Designing a nanobody against Acinetobacter shikimate kinase

Our target is shikimate kinase from Acinetobacter: MLIHFIGPGGAGKTSLAKQFAIDFGAIYYDLDEHFMLKIGDISQFIAKYSYKEYAIKNIELYRSLITTINPDLINIIVCSSGFMTYPNELMDSYHEIKAQIEESSLTFLLLPSFELEICVKEIVRRQLQREYLNCSSWSEEKKIRNRFPLYINLKCQRFLTNEEPSKIAFELSKKIFIDKNTFQTI

Our starting binder is this nanobody, numbered sequentially along its chain: QVQLQESGGGLVQAGDSLRLSCAASGRTSRLVNMGWFRQAPGKEREFVAGIILIIEFTHYADFVKGRFTISRDNVKNTVYLQMNSLKPEDTAVYYCAASRRLPLRYRPELYDYWGQGTQVTVSS

In silico complex, binder last:
Amino acid sequence: MLIHFIGPGGAGKTSLAKQFAIDFGAIYYDLDEHFMLKIGDISQFIAKYSYKEYAIKNIELYRSLITTINPDLINIIVCSSGFMTYPNELMDSYHEIKAQIEESSLTFLLLPSFELEICVKEIVRRQLQREYLNCSSWSEEKKIRNRFPLYINLKCQRFLTNEEPSKIAFELSKKIFIDKNTFQTI
Amino acid sequence: QVQLQESGGGLVQAGDSLRLSCAASGRTSRLVNMGWFRQAPGKEREFVAGIILIIEFTHYADFVKGRFTISRDNVKNTVYLQMNSLKPEDTAVYYCAASRRLPLRYRPELYDYWGQGTQVTVSS
Repeated sequence: MLIHFIGPGGAGKTSLAKQFAIDFGAIYYDLDEHFMLKIGDISQFIAKYSYKEYAIKNIELYRSLITTINPDLINIIVCSSGFMTYPNELMDSYHEIKAQIEESSLTFLLLPSFELEICVKEIVRRQLQREYLNCSSWSEEKKIRNRFPLYINLKCQRFLTNEEPSKIAFELSKKIFIDKNTFQTI
Repeated sequence: QVQLQESGGGLVQAGDSLRLSCAASGRTSRLVNMGWFRQAPGKEREFVAGIILIIEFTHYADFVKGRFTISRDNVKNTVYLQMNSLKPEDTAVYYCAASRRLPLRYRPELYDYWGQGTQVTVSS
């Protein structure tokens, strides 16, 4: 089983993945952490090469990562905030990868609200509370506002992250396991 | 570690009912799934039923649909297998199993802990 969590930074993707690890023994992979482990600091890479080169490399690392998962277990990809927002013409394979992720019943767009202004306020609030982030309120707001239309136009399922992670994980897991195709007899 | 103790096996006639119990003890806080396998003489161990502990979601092998029910005691780490309308082909040793990761396939090797088994014999 392969699950994708997509959405802005501060949407609760990592917190929900950690809760699934506790509740179901899920294995999660943070795509940003994977990039930093294999390549190096993301911000330094973007400054040296470009956002375009970062996006291409991030897609390549994603493709390599999904070949290593155990299909007999629950695997969760915590996607980079921009991963589903790259230009469609970025590379030939990206369009196909994005379509496959969008069409999957196991892809969830995580947002604290589906209303833009509420979503912006809550994401900015959460991101500024993280003492290790060196970012401004204005730069976080600009990033979310630019990407929100792209997120909302994705054809995947949406899930609110406006409650405690344990409650969100419980509700989401029921949606996943009500589908009788989850377990295979062979 | 974790210890699994089955009980409730025995000899019954075709059409009878039987209830198996499996009590988990030890470091049970990391268990996410418990279930039952069975092994008839000369056959491989096969999945019977499972339960995802936190959401109490139940799942069954195709051959048991409508006859067997798995359930959990909310206070104890104990699961039950209610077996109704028993048939001679249900004769097997029944094993309790538990895992720390939810397996999505009915393979014994994906389960971390096993009981010693309890014999169920169904006579014609």

Every structure and every effect on binding here is a computer prediction rather than a measurement.

1. Relative to the starting design, our first template, p.Ile54Phe in CDR2 makes the predicted interaction weaker. Ile54 rests against the target's Asp23 and Phe24. The ring keeps both and reaches target Phe170, but the binder's neighbouring Ile55 loses touch with Phe24, so the extra bulk may come at a neighbour's expense.

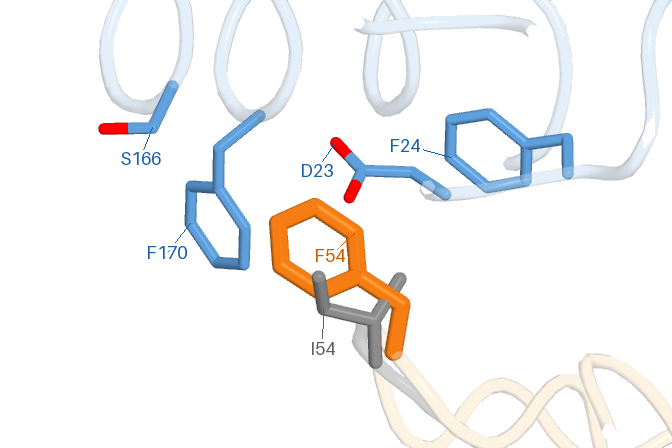
The binder's p.Ile54Phe beside Asp23, Phe24 and Phe170, with the old side chain gray, the new one orange and target residues blue. The close-ups each come from a single predicted structure, whose polar contacts are dashed; the discussion ignores those that don't recur across predictions.

2. Introducing p.Ile55Val, next door, lowers the predicted affinity. Isoleucine spans the target's aromatic patch of Phe24, Phe170 and Phe177. Valine, a carbon shorter, no longer reaches Phe177, and a new contact between binder Phe57 and target Lys174 apparently does not compensate.

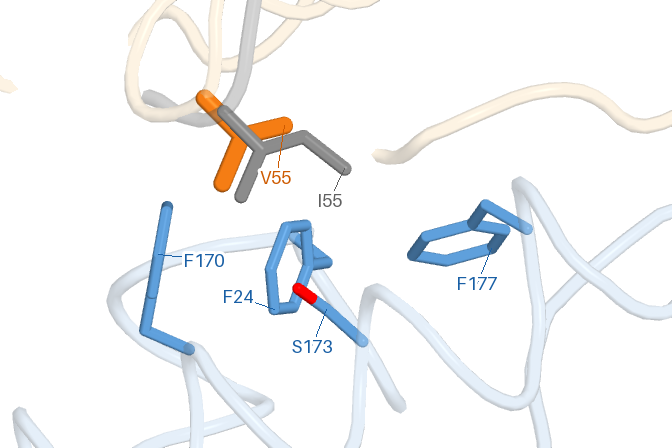
The p.Ile55Val change with target Phe24, Phe170 and Phe177.

3. In CDR3, p.Tyr106Leu is likely neutral for binding. Tyrosine lies against Phe183 and Thr185 near the target's C terminus. Leucine keeps both and adds Gln184, including a backbone hydrogen bond. The ring seems dispensable, but with no clear gain we keep the template.

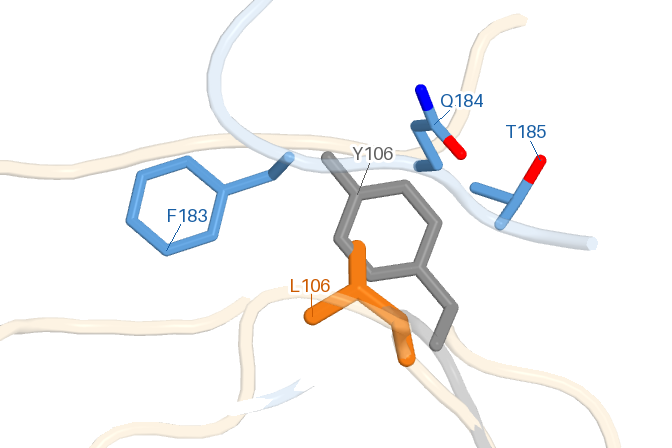
The p.Tyr106Leu change with target Phe183, Gln184 and Thr185.

4. If we give the binder p.Val32Leu in CDR1, it will likely bind far worse. Valine sits against target Asp23 and Phe24. With leucine, the binder cannot be placed reliably, so we have no new contacts to read. Perhaps there is no room for a longer side chain.

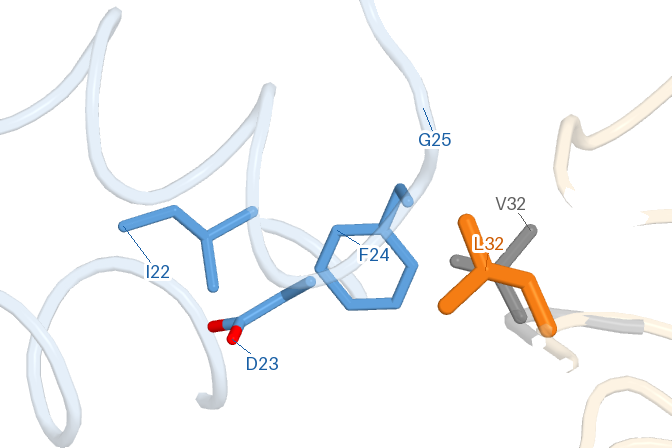
The p.Val32Leu change with target Asp23 and Phe24.

5. The predicted outcome of p.Arg107Lys in CDR3 is a more stable complex. Arginine forms a salt bridge with Asp72 in a target loop, and lysine forms one too, so the contacts do not explain the gain. This candidate becomes the template.

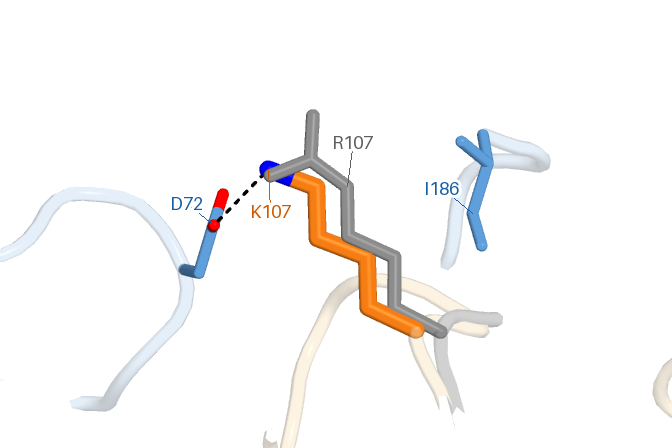
The p.Arg107Lys change with target Asp72 and Ile186.

6. With p.Val32His, predicted binding weakens sharply. A polar ring replaces the small valine against target Asp23 and Phe24, and no trustworthy arrangement emerges. Histidine and leucine differ in chemistry but are both larger than valine, which suggests that space is the constraint.

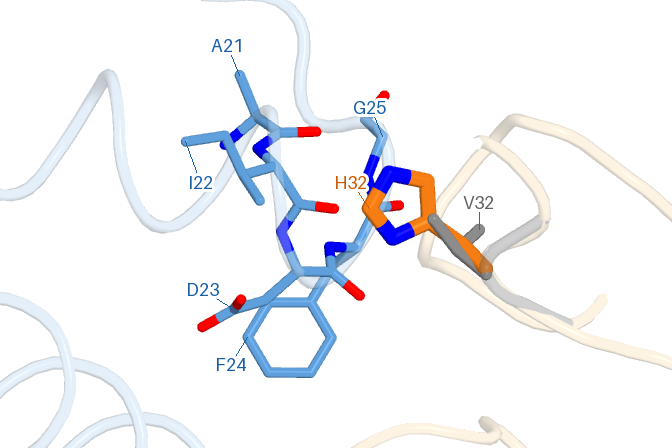
The p.Val32His variant laid onto the earlier design's pose, near target Asp23 and Phe24.

7. Relative to the template, p.Leu104Tyr in CDR3 makes the predicted interaction much weaker. Leucine nestles among the target's Met1, Asp72, Leu73 and Ile74, and its backbone hydrogen-bonds to that of Asp72. With tyrosine, the binder's position is uncertain. A large ring may be harder to accommodate in this mostly hydrophobic spot.

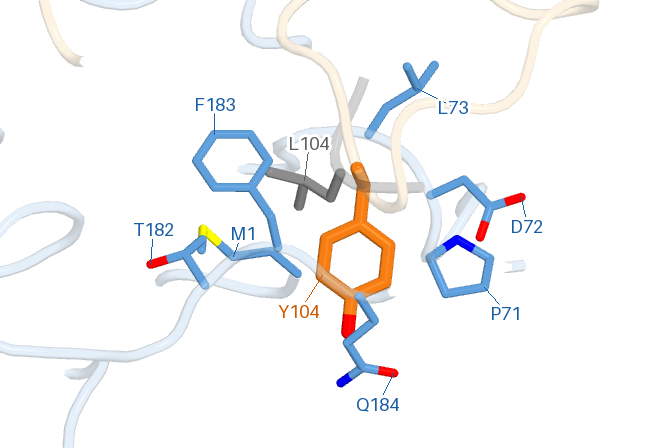
The p.Leu104Tyr variant laid onto the earlier design's pose, near target Met1, Asp72 and Leu73.

8. Introducing p.Arg30Ser, p.Phe57Ser, p.Ser99Ala and p.Leu104Glu together greatly lowers the predicted affinity. Arg30 in CDR1 and Ser99 in CDR3 have no lasting target contacts, whereas Phe57 in CDR2 covers target Phe177, Ile178 and Phe183. The candidate yields no dependable complex. Glutamate at 104 would put a negative charge among hydrophobic residues and beside target Asp72, a plausible problem that we cannot separate from the other changes.

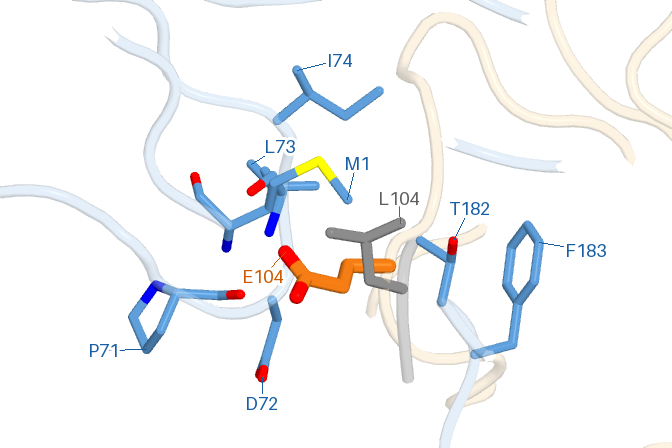
The p.Leu104Glu change, with the variant laid onto the earlier design's pose, near target Met1, Asp72, Leu73 and Ile74.

9. In CDR3, p.Leu110Lys is likely very detrimental to binding. Leucine leans on target Asp72, and lysine keeps that contact and adds a salt bridge. However, binder Leu104 loses its backbone bond to Asp72, while binder Phe57 and His59 let go of target Phe177 and Phe183, respectively. Binder Arg105 and Lys107 already pair with Asp72 in the template, so another positive charge may unsettle more than it adds.

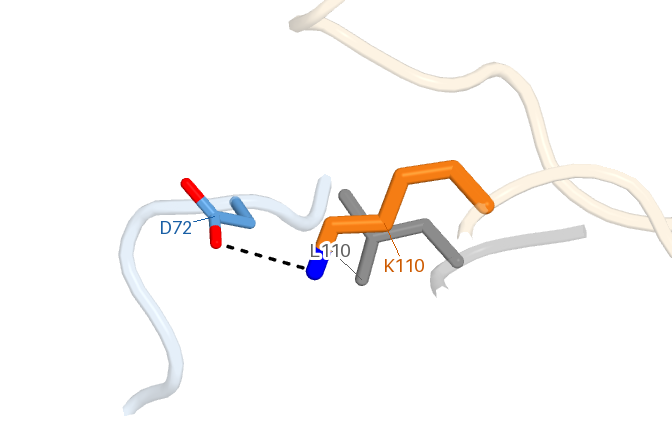
The p.Leu110Lys change with target Asp72.

10. If we give the binder p.Ile52Val, p.Arg100Thr, p.Tyr106Met and p.Leu110Phe, it will likely bind much worse. In the template, Ile52 in CDR2 meets target Phe24, Phe177 and Phe183. In CDR3, Arg100 grazes target Gly25, Tyr106 lies along target residues 183 to 185, and Leu110 touches Asp72. The candidate has no reliable placement. Less coverage at 52 or more bulk at 110 could matter, but neither is isolated.

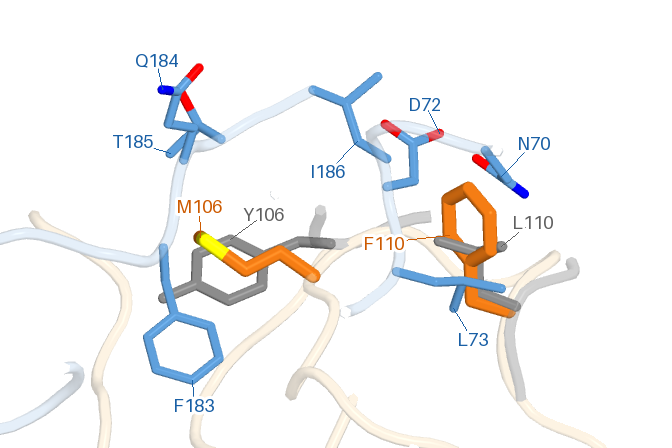
The p.Tyr106Met and p.Leu110Phe changes, with the variant laid onto the earlier design's pose, near target Asp72, Phe183 and Thr185.

11. The predicted outcome of p.Asn33Glu, p.Ile54Lys, p.Leu104Tyr and p.Lys107Arg is a less stable complex. Position 33 in CDR1 has no steady contact either way. Lys54 keeps isoleucine's contacts and adds a salt bridge to target Asp23, and Arg107 keeps the bridge to Asp72. Tyr104 retains leucine's contacts, so the ring can fit in this setting. Elsewhere, binder Ile55 gains target Ile178 and binder Leu102 gains packing against Phe24, while binder Val32 loses Asp23. The set includes a change that was unfavourable alone and reverses a favourable one, which may account for the decline.

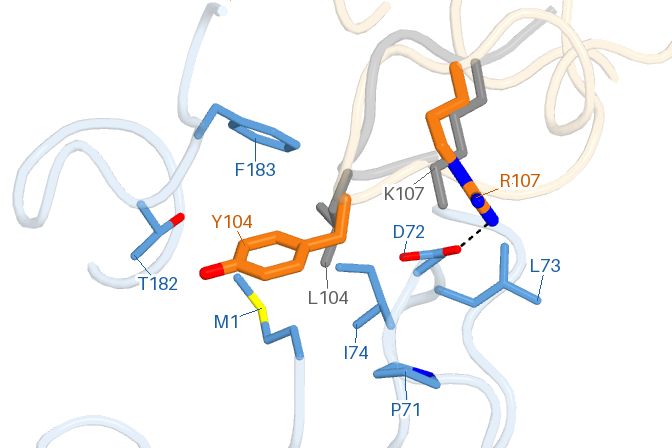
The p.Leu104Tyr and p.Lys107Arg changes with target Met1, Asp72, Leu73 and Ile74.

12. With p.Phe57Ser, p.Ser99Ala, p.Leu104Val and p.Tyr106Gly, predicted binding improves. Ser57 only brushes target Phe177 and Ile178 and gives up Phe183, while Gly106 loses tyrosine's contacts with the target's tail. Position 99 still has no steady partner. Val104 loses target Ile74 but keeps Met1, Asp72, Leu73 and the backbone bond. Meanwhile, the binder's Ile55, Leu102 and Lys107 gain packing against target Ser173, Phe24 and Asp72, respectively. Shedding bulk may let the loops settle closer, though no single change can take the credit. All four go into the template.

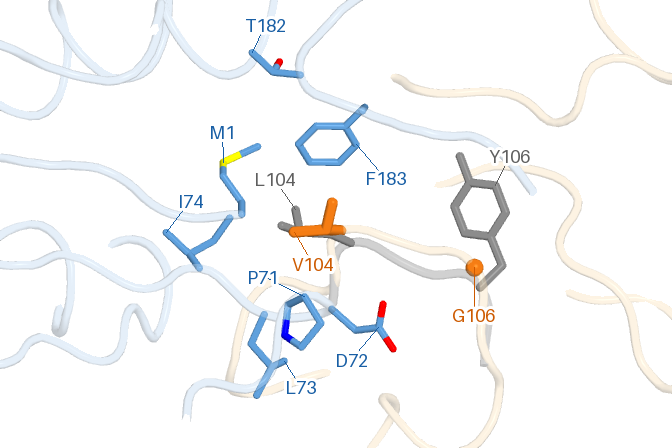
The p.Leu104Val and p.Tyr106Gly changes with target Met1, Asp72, Leu73 and Phe183.

13. Relative to this template, p.Leu31Ile with p.Ile54Lys makes the predicted interaction stronger. Position 31 in CDR1 makes no lasting contact before or after. Lysine's hydrocarbon stem preserves the packing against target Asp23 and Phe24, while its charged tip pairs with Asp23. That bridge is the likelier explanation, although Lys54 is not tested alone and did not rescue candidate 11. We carry both changes forward.

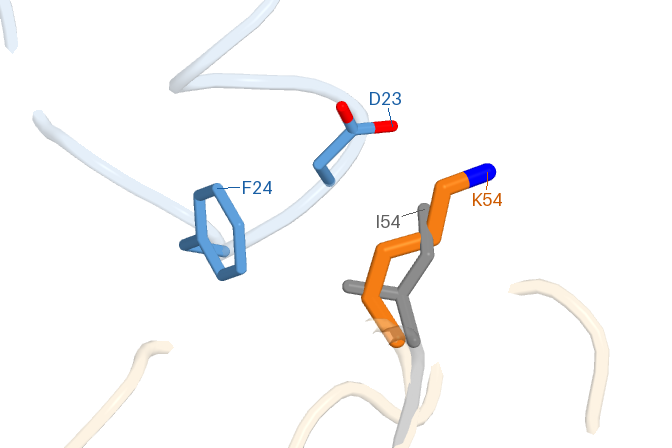
The p.Ile54Lys change with target Asp23 and Phe24.

14. Introducing p.Ile52Leu, p.Leu102Gly, p.Val104Ile and p.Arg105Leu sharply lowers the predicted affinity. Leu52 still touches target Phe24 and Phe177, but CDR3 gives up a great deal. Gly102 keeps the backbone bond to Phe24 yet has no side chain to pack against Phe24, Ile74 and Phe177. Ile104 trades valine's contacts, including backbone bonds to target Asp72 and Gln184, for Phe183 alone. Leu105 still touches Asp72 but loses the salt bridge, a hydrogen bond to Gln184 and contact with target Ile186. Any of these losses could contribute.

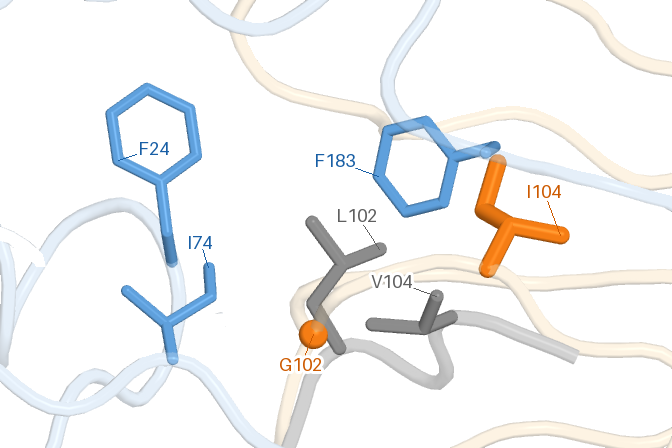
The p.Val104Ile and p.Leu102Gly changes, with the old binder laid onto the new pose, near target Phe24, Ile74 and Phe183.

15. In CDR3, p.Pro103Met is likely highly detrimental to binding. Proline only skims target Asp72, Leu73 and Phe183. Methionine does likewise and grazes Ile74 too, while binder Val32 loses target Asp23. These small shifts hardly explain so large a drop. Proline's rigid backbone may hold the neighbouring Leu102 and Val104 in place.

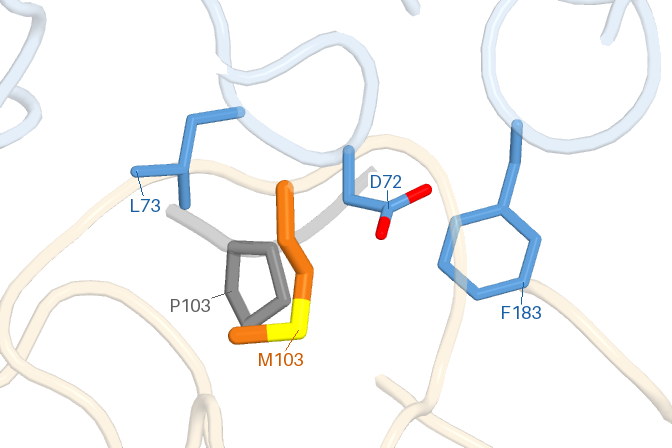
The p.Pro103Met change with target Asp72, Leu73 and Phe183.

16. If we give the binder p.Arg105Pro, it will likely bind far worse. Arginine bridges to target Asp72, hydrogen-bonds to Gln184 and rests against Ile186, whereas proline touches only Phe183. Binder Val104 also loses target Met1, and binder Glu109 comes close to Asp72, pairing two negative charges. Losing the positive charge and restricting the backbone probably both hurt.

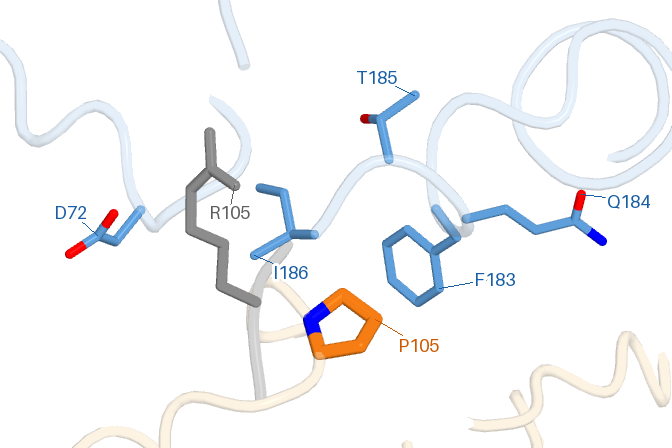
The p.Arg105Pro change with target Asp72, Phe183, Gln184 and Ile186.

17. The predicted outcome of p.Pro103Val is a much less stable complex. Valine makes only glancing contact with target Asp72 and Phe183, and no longer reaches Leu73. Binder Ile52 gains Phe183, but binder Val32 loses Asp23 and Lys54 loses Phe24. Two different hydrophobic replacements now fare badly, which supports a role for proline in shaping the loop.

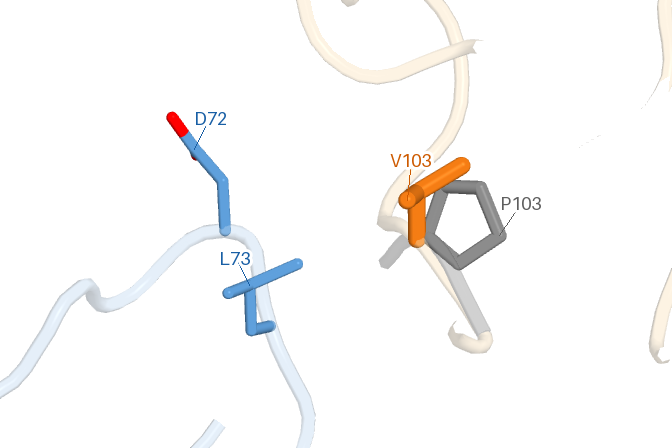
The p.Pro103Val change with target Asp72 and Leu73.

Our best design is therefore candidate 13, which has a confidently modelled interface and is predicted to bind far better than the start. It carries p.Leu31Ile, p.Ile54Lys, p.Phe57Ser, p.Ser99Ala, p.Leu104Val, p.Tyr106Gly and p.Arg107Lys.

Here is its sequence: QVQLQESGGGLVQAGDSLRLSCAASGRTSRIVNMGWFRQAPGKEREFVAGIILKIESTHYADFVKGRFTISRDNVKNTVYLQMNSLKPEDTAVYYCAAARRLPVRGKPELYDYWGQGTQVTVSS

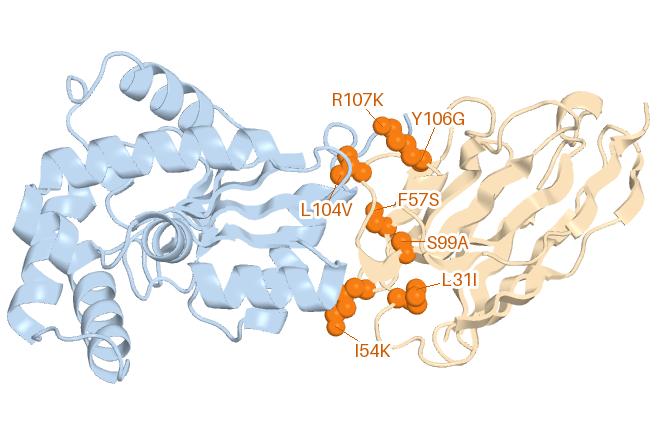
The final complex, with the target pale blue, the binder pale orange and side chains that differ from the start as orange spheres.

So what does this target want? The predictions favor hydrophobic cover for its aromatic patch around Phe24, Phe170 and Phe177, supplied by the binder's Ile52, Ile55 and Leu102, with a compact Val32 alongside. They favor positive partners for its acidic residues: binder Lys54 for Asp23, and binder Arg105 and Lys107 for Asp72, with position 110 left as leucine.

In CDR3, they favor keeping Pro103 and the hydrogen bonds around it, from Arg101 to the backbone of target Gly25, from Leu102 to Phe24, and from Val104 to Asp72 and Gln184. Position 104 suits a modest aliphatic side chain against target Met1 and Leu73. Rings at binder positions 57 and 106 appear unnecessary, at least within the combination tested, and Ser57 ends up hydrogen-bonded to the backbone of target Phe177.

The predictions argue against enlarging binder position 32, placing a bulky ring at 54 or 104, shortening 55, replacing Pro103 or Arg105, and crowding another positive charge around target Asp72.